# Substitutions in a minibinder against a DUF3106 protein

The target was a DUF3106 domain-containing protein from Myxococcota.

Target sequence: MNGLMEATRQRLEHWETRLQRALTRSSPAAQARIQRELMELWDRKHALPELSEEQLRTLHTHLQREPSEWLRTPMASAA

Starting binder: MEKVRRLLARMTEEDREELLRLAREFREIVKAVERGEGAERFLTEGLEKHSKIKDILKKYGVFEIGTVSALLAYVDEEAA

Predicted starting complex, target first:
């Protein structure tokens, strides 16, 4: 549990840093997409302490995908 | 929409008014990015307002993914 939560937090923070950097460097159209990806990331960071082990594994697997794929395949019933 | 209405109904008037004010302000920041004008503001003011919104939601035990987005849709519909 603790190790998976820490690994998941680190991956969220990794993508957050990359998306923040990308937001300021992108065209207006790309900025709108990146904004939605960042809001999803921020929501997931806030939910992280409340996830069950199963939800945490699901989120960790989801974050193996590229951000462009997150909005196309949302985690409907997971945190 | 219905989940947001139920949440707002169980909040104190003070917290409800603060949450909606923050949500309207955050929605304007989000809209500015959609116009290509607000990346820096979104990363600073937007992050702060998102955090404050989550703090209020946490006070009422709300952690579900997508609640902020639902709140923004609620205030959009209110403005229509």
């Amino acid at each position: 549990m603790n190790g998976l939560m820490e690994a998941t937090r680190q991956r969220l923070e990794h993508w957050e840093t990359r998306l923040q950097r990308a937001l300021t460097r992108s065209s207006p159209a790309a900025q709108a997409r990146i904004q939605r990806e960042l809001m999803e990331l921020w929501d997931r960071k806030h939910a992280l302490p409340e996830l069950s082990e199963e939800q945490l594994r699901t989120l960790h697997t989801h974050l193996q995908r590229e951000p462009s794929e997150w909005l196309r395949t949302p985690m409907a019933s997971a945190a | 929409m219905e989940k947001v209405r139920r949440l707002l109904a169980r909040m104190t008037e003070e917290d409800r008014e603060e949450l909606l004010r923050l949500a309207r302000e955050f929605r304007e920041i989000v809209k500015a990015v959609e116009r290509g004008e607000g990346a820096e503001r979104f990363l600073t003011e937007g992050l702060e307002k998102h955090s404050k919104i989550k703090d209020i939601l946490k006070k009422y035990g709300v952690f579900e993914i997508g609640t902020v987005s639902a709140l923004l849709a609620y205030v959009d519909e209110e403005a229509a």

All structures and binding effects described here were computed rather than measured.

## The helical face, from target Q20 to D43

Introduced into the starting design, V68Q produced a predicted loss in binding. Binder V68, on helix 4, had only grazed target D43, and the variant could not be placed reliably on the target. So marginal a contact did not explain the loss.

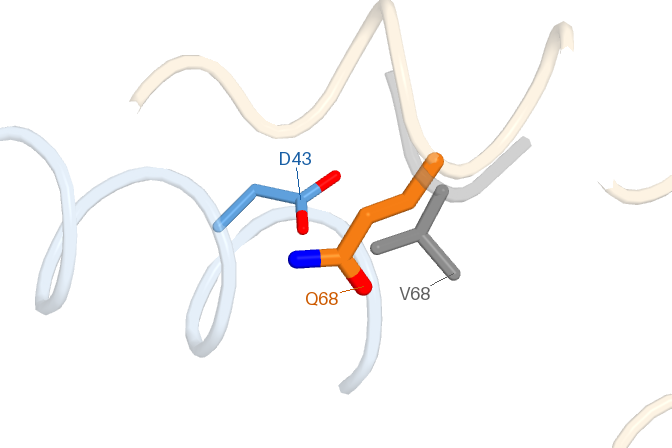
V68Q laid onto the earlier pose near target D43, with the old side chain gray, the new one orange and the target residue blue. Only one of the repeated predictions is pictured each time, with dashes for its possible hydrogen bonds; the description keeps to bonds found in a majority of the models.

Swapping in V30T gave a stronger predicted binder, which became the running best. On binder helix 2, threonine lay against target Q35 and kept the backbone hydrogen bond to it, just as valine had. A hydroxyl on a similarly shaped side chain may suit this polar neighbor, though no new contact accounted for the gain.

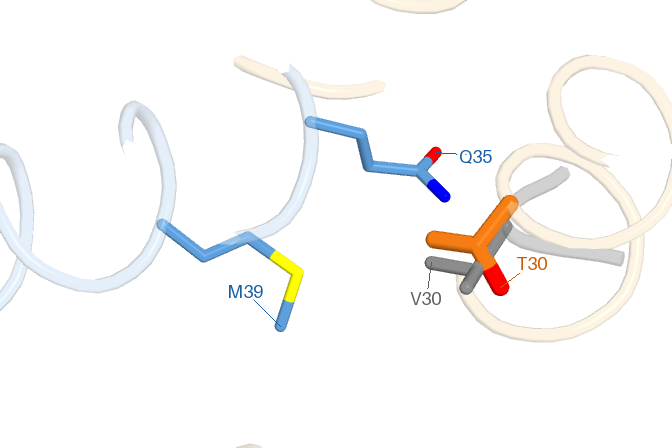
V30T beside target Q35 and M39.

With E40L/L43E, predicted binding suffered greatly. On binder helix 3, E40 had brushed target T24, while L43 had rested on target Q20 and L23. The variant had no dependable pose. Placing a carboxylate against a leucine was a plausible cause, but the substitutions were not tested separately.

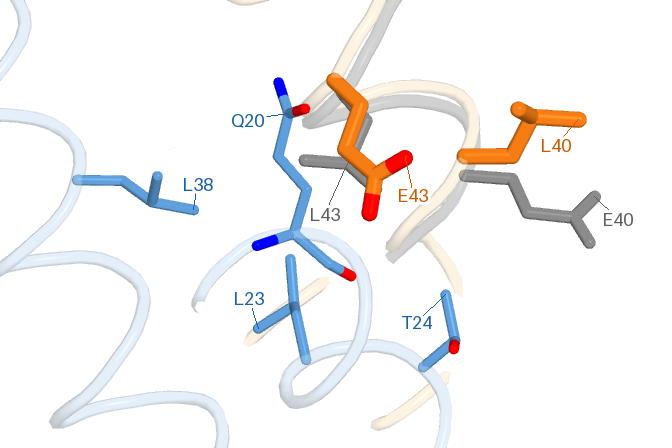
E40L/L43E with target Q20, L23, T24 and L38.

In the running best, V33L produced a loss in computed binding. The longer side chain on helix 2 kept valine's contacts with target Q31 and Q35 and also reached L23. However, binder T30 lost its backbone hydrogen bond to target Q35, and binder A39 left target T24, suggesting that the extra bulk displaced its neighbors.

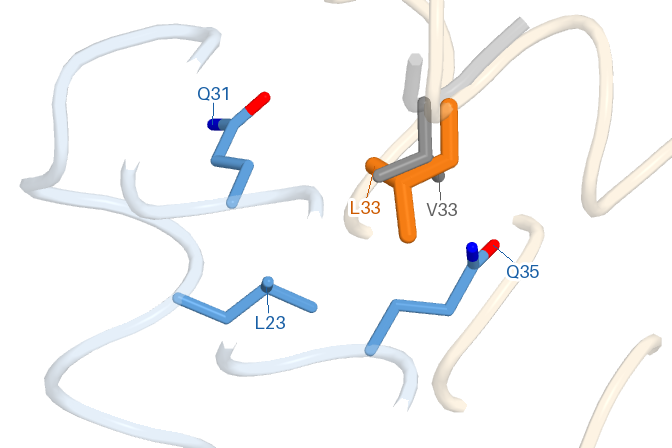
V33L among target L23, Q31 and Q35.

## Around target W42 and D43

Swapping in V33L/H50Y/K54W gave a far stronger predicted binder, and all three were carried forward. Binder L33 again reached target L23, and the T30 backbone bond again disappeared. On helix 3, Y50 kept histidine's contact with target W42 and hydrogen bond to D43, while extending to M39. W54 replaced lysine's salt bridge to target D43 with a hydrogen bond and still lay against D43 and H46. Elsewhere, binder F26 reached target W42, and binder K58 formed a hydrogen bond to target H46.

Since V33L alone had been unfavorable, the gain probably came from one or both aromatics, which can bury a broad surface while still donating a hydrogen bond to a carboxylate.

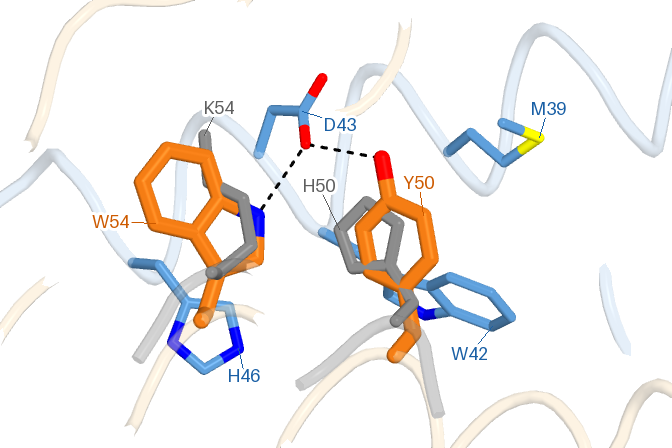
H50Y/K54W against target M39, W42, D43 and H46.

For L33F/F42L/L43F, modelled binding fell sharply. All three original residues had touched target L23, and binder F42 had also met target Q35, L38 and W42. No reliable pose emerged. Two new rings may have crowded this patch while the smaller residue at 42 left a gap.

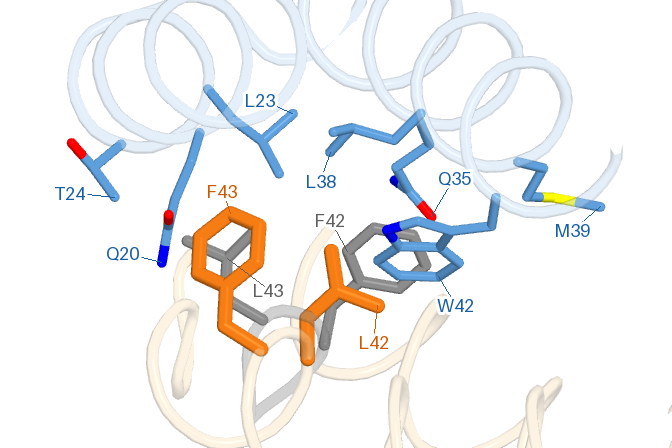
F42L/L43F with target Q20, L23, Q35, L38 and W42.

Added to the running best, F42Y/F63W produced a predicted loss in binding. Y42 gained hydrogen bonds to target Q35 but lost target L38, and binder T30 came away from Q35. In the binder loop, W63 touched target H46 as well as E50. The new polar bonds may not have repaid the lost packing, although W63 could also have contributed.

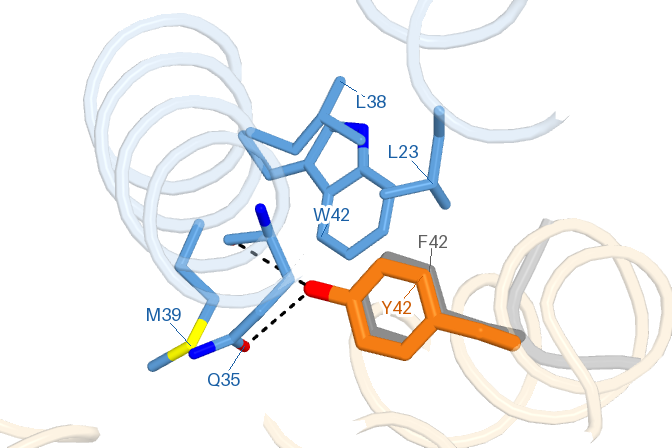
F42Y among target L23, Q35, L38, M39 and W42.

## The binder loop and the helical contacts

With I65P swapped in, the variant was predicted to bind much like the running best, so I65 stayed. Proline kept the loop's contacts with target D43 and R44 and added A47, while the backbone of binder G66 bonded to target D43. These extra contacts brought no evident benefit.

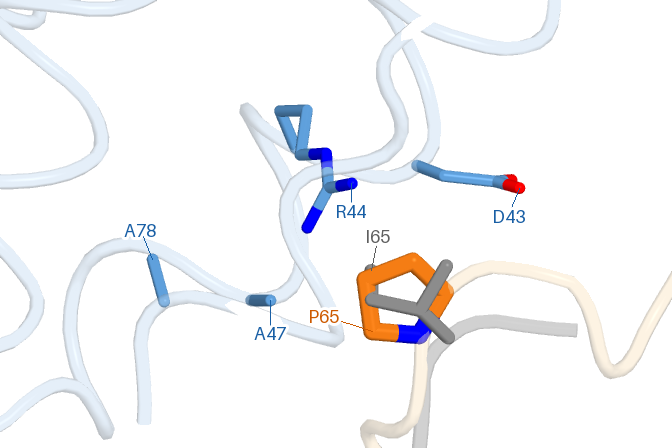
I65P near target D43, R44 and A47.

As for F63Y, predicted binding was essentially unaffected, and F63 was retained. Either ring lay against target E50, and the hydroxyl found no new partner.

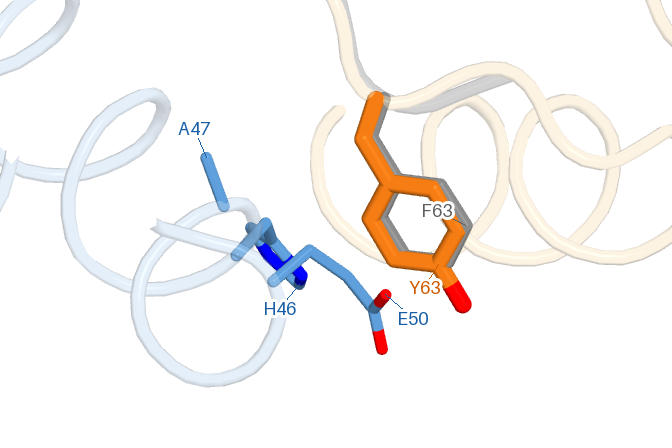
F63Y near target H46, A47 and E50.

Introducing L33R/L47F produced a large loss in computed binding. Binder L33 had fitted among target L23, Q31 and Q35, and binder L47 had leaned on target W42. The variant's placement was uncertain, so a partly buried charge at 33 and an oversized ring at 47 remained only possible explanations.

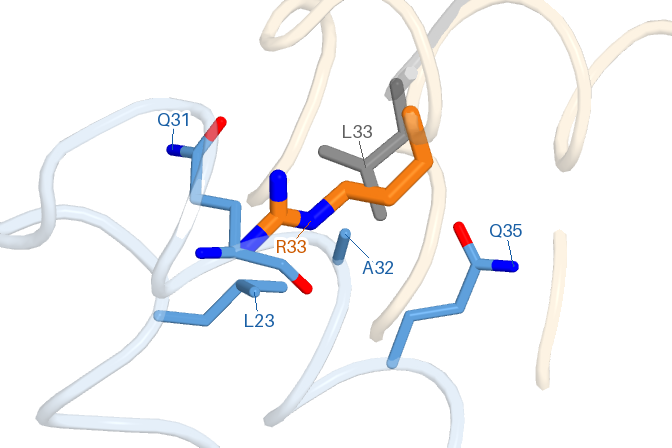
L33R laid onto the earlier pose, with target L23, Q31, A32 and Q35.

Swapping in F26I/W54N/F63K left a far weaker predicted binder. Three aromatics went at once: F26 from target M39 and W42, W54 from target D43 and H46, and F63 from target E50. No trustworthy pose remained, and any attraction between the new lysine and target E50 apparently could not replace that surface.

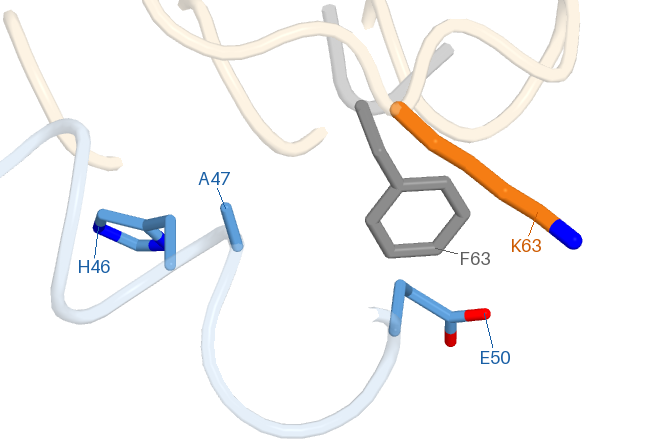
F63K near target H46, A47 and E50.

With Y50H/W54K/I65P, predicted binding suffered heavily. Binder H50 still bonded to target D43, and K54 restored its salt bridge there, but P65 made no lasting contact. Binder F26 lost target W42, binder K58 traded its hydrogen bond to target H46 for a salt bridge to E50, and binder D55 bonded to target H46. Because I65P alone had been neutral, the result suggested that the large rings at 50 and 54, taken together, were worth more than added charge pairs.

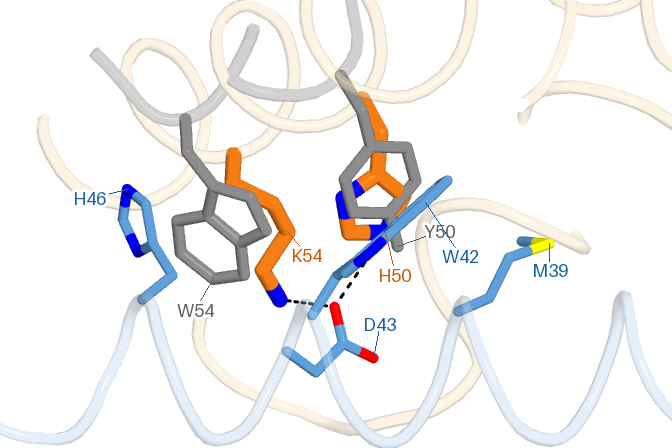
Y50H/W54K against target M39, W42, D43 and H46.

## The patch from target L23 to W42, and the H46 side

Placed in the running best, F26L produced a loss in modelled binding. From helix 2, phenylalanine had spanned target M39 and W42, whereas leucine held no consistent contact, probably for lack of reach. Binder A39 also lost target T24, and a new hydrogen bond from binder Y50 to the target M39 backbone did not compensate.

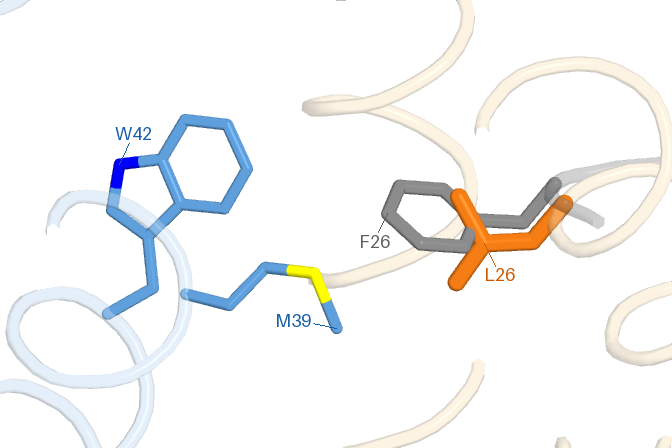
F26L beside target M39 and W42.

Swapping in F42V/F63L gave a weaker predicted binder. V42 retained only target L23, giving up Q35, L38 and W42, and binder L33 slipped off target L23. L63 still met target E50, so the underfilled space at 42 seemed the likelier cause.

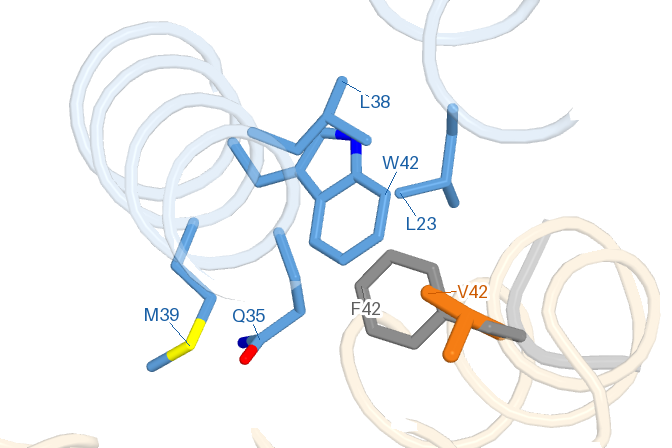
F42V among target L23, Q35, L38, M39 and W42.

In the case of Y50M/S51M, computed binding dropped steeply. M50 still lay on target M39 and W42 but had no hydroxyl to offer D43, while M51 only skimmed target W42. The contact from binder F26 to target W42 and the bond from binder K58 to target H46 both vanished, although the binder G66 backbone bonded to target D43. Hydrophobicity alone appeared insufficient at 50, with M51's share unresolved.

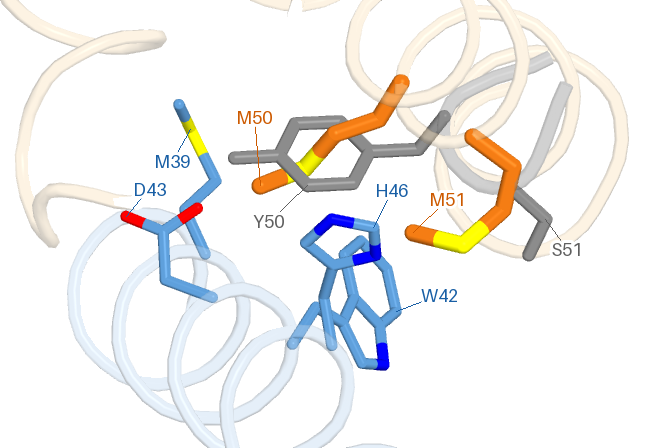
Y50M/S51M with target M39, W42, D43 and H46.

Introduced together, F42Y/W54Y/K58L produced a predicted loss in binding. Y42 again exchanged target L38 for hydrogen bonds to Q35. Y54 preserved tryptophan's contacts, but L58 could not hydrogen-bond to target H46. Binder F26, T30 and L33 lost their packing against target W42, Q35 and L23, respectively, suggesting a poorer fit along helix 2.

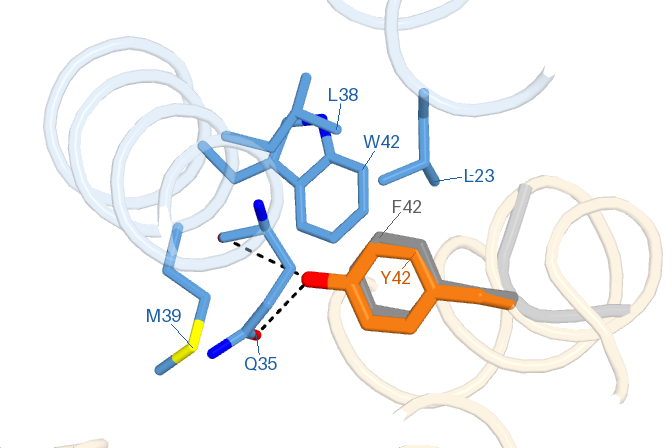
F42Y with target L23, Q35, L38, M39 and W42.

With F42L/I65T swapped in, the binder ended up weaker in the prediction. L42 reached target Q35 and W42 but neither L23 nor L38, and binder L33 also lost target L23. T65 kept isoleucine's contacts, and the binder G66 backbone gained a bond to target D43, so suspicion again fell on position 42.

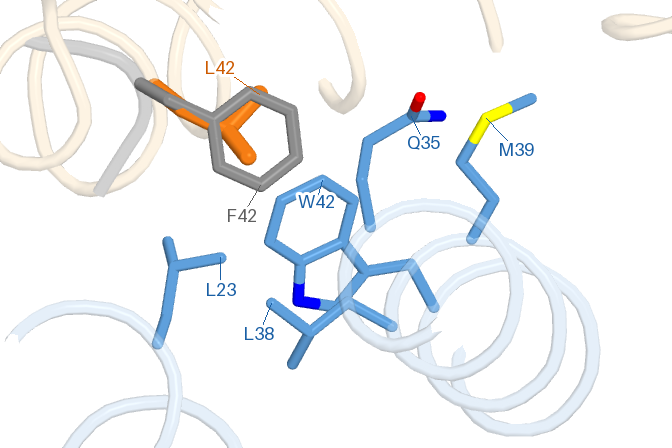
F42L among target L23, Q35, L38, M39 and W42.

For L43I/K58Y/F63M, predicted binding suffered. I43 kept target Q20 but lost L23, Y58 gave up lysine's hydrogen bond to target H46, and M63 stayed against target E50. Either the altered branching at 43 or the missing bond at 58 could have mattered.

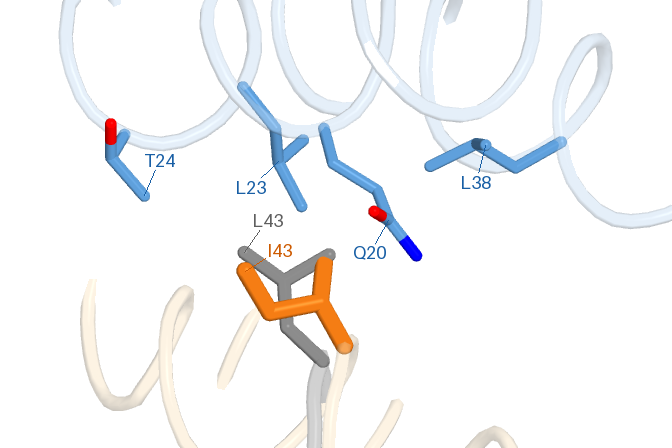
L43I with target Q20, L23, T24 and L38.

Introduced into the running best, E48R/S51D produced a gain in predicted binding, and both were kept. On helix 3, S51 had scarcely met target H46, whereas D51 formed a hydrogen bond to it, as suits a carboxylate beside an imidazole. That bond was the visible explanation. Position 48 made no persistent target contact before or after, though an electrostatic contribution could not be excluded.

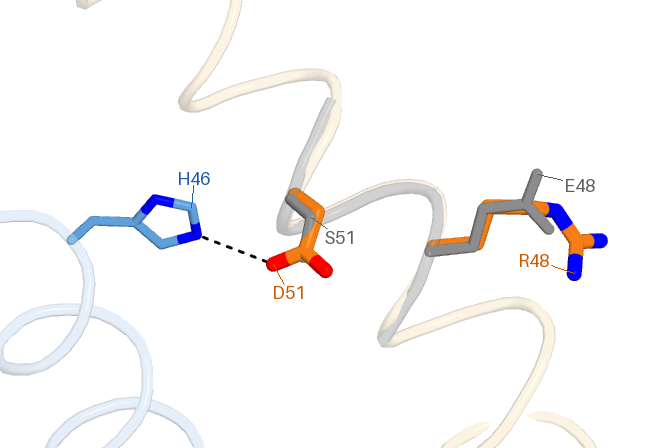
E48R/S51D with target H46.

## The whole interface

The best design overall carried V30T/V33L/E48R/H50Y/S51D/K54W. It was predicted to bind far better than the start, with a confidently modelled interface.

Final binder: MEKVRRLLARMTEEDREELLRLAREFREITKALERGEGAERFLTEGLRKYDKIWDILKKYGVFEIGTVSALLAYVDEEAA

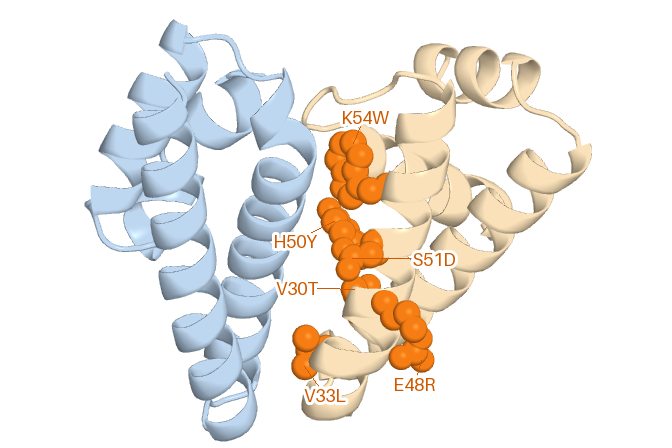
The final complex, with the target pale blue, the binder pale orange and side chains that differ from the start as orange spheres.

The predictions favored a binder that covered target L23, L38, M39 and W42 with closely fitting nonpolar side chains: phenylalanine at binder positions 26 and 42, and leucine at 43 and 47. Threonine suited position 30 beside target Q35, while leucine at 33 was retained only in company with the new aromatics. Around target D43 and H46, the preference was for large rings that also donate hydrogen bonds, binder Y50 and W54, supported by polar partners for the histidine at 51 and 58. The binder loop was more permissive, accepting tyrosine at 63 or proline at 65 without gain.

The predictions disfavored shrinking binder F26 or putting glutamine at 68. They also went against every combination that replaced F42, removed the large rings at 50 or 54, or put a charge at 33 or 43, although these changes were never isolated. Extra hydrogen bonds and salt bridges did not rescue variants that gave up the central aromatic packing.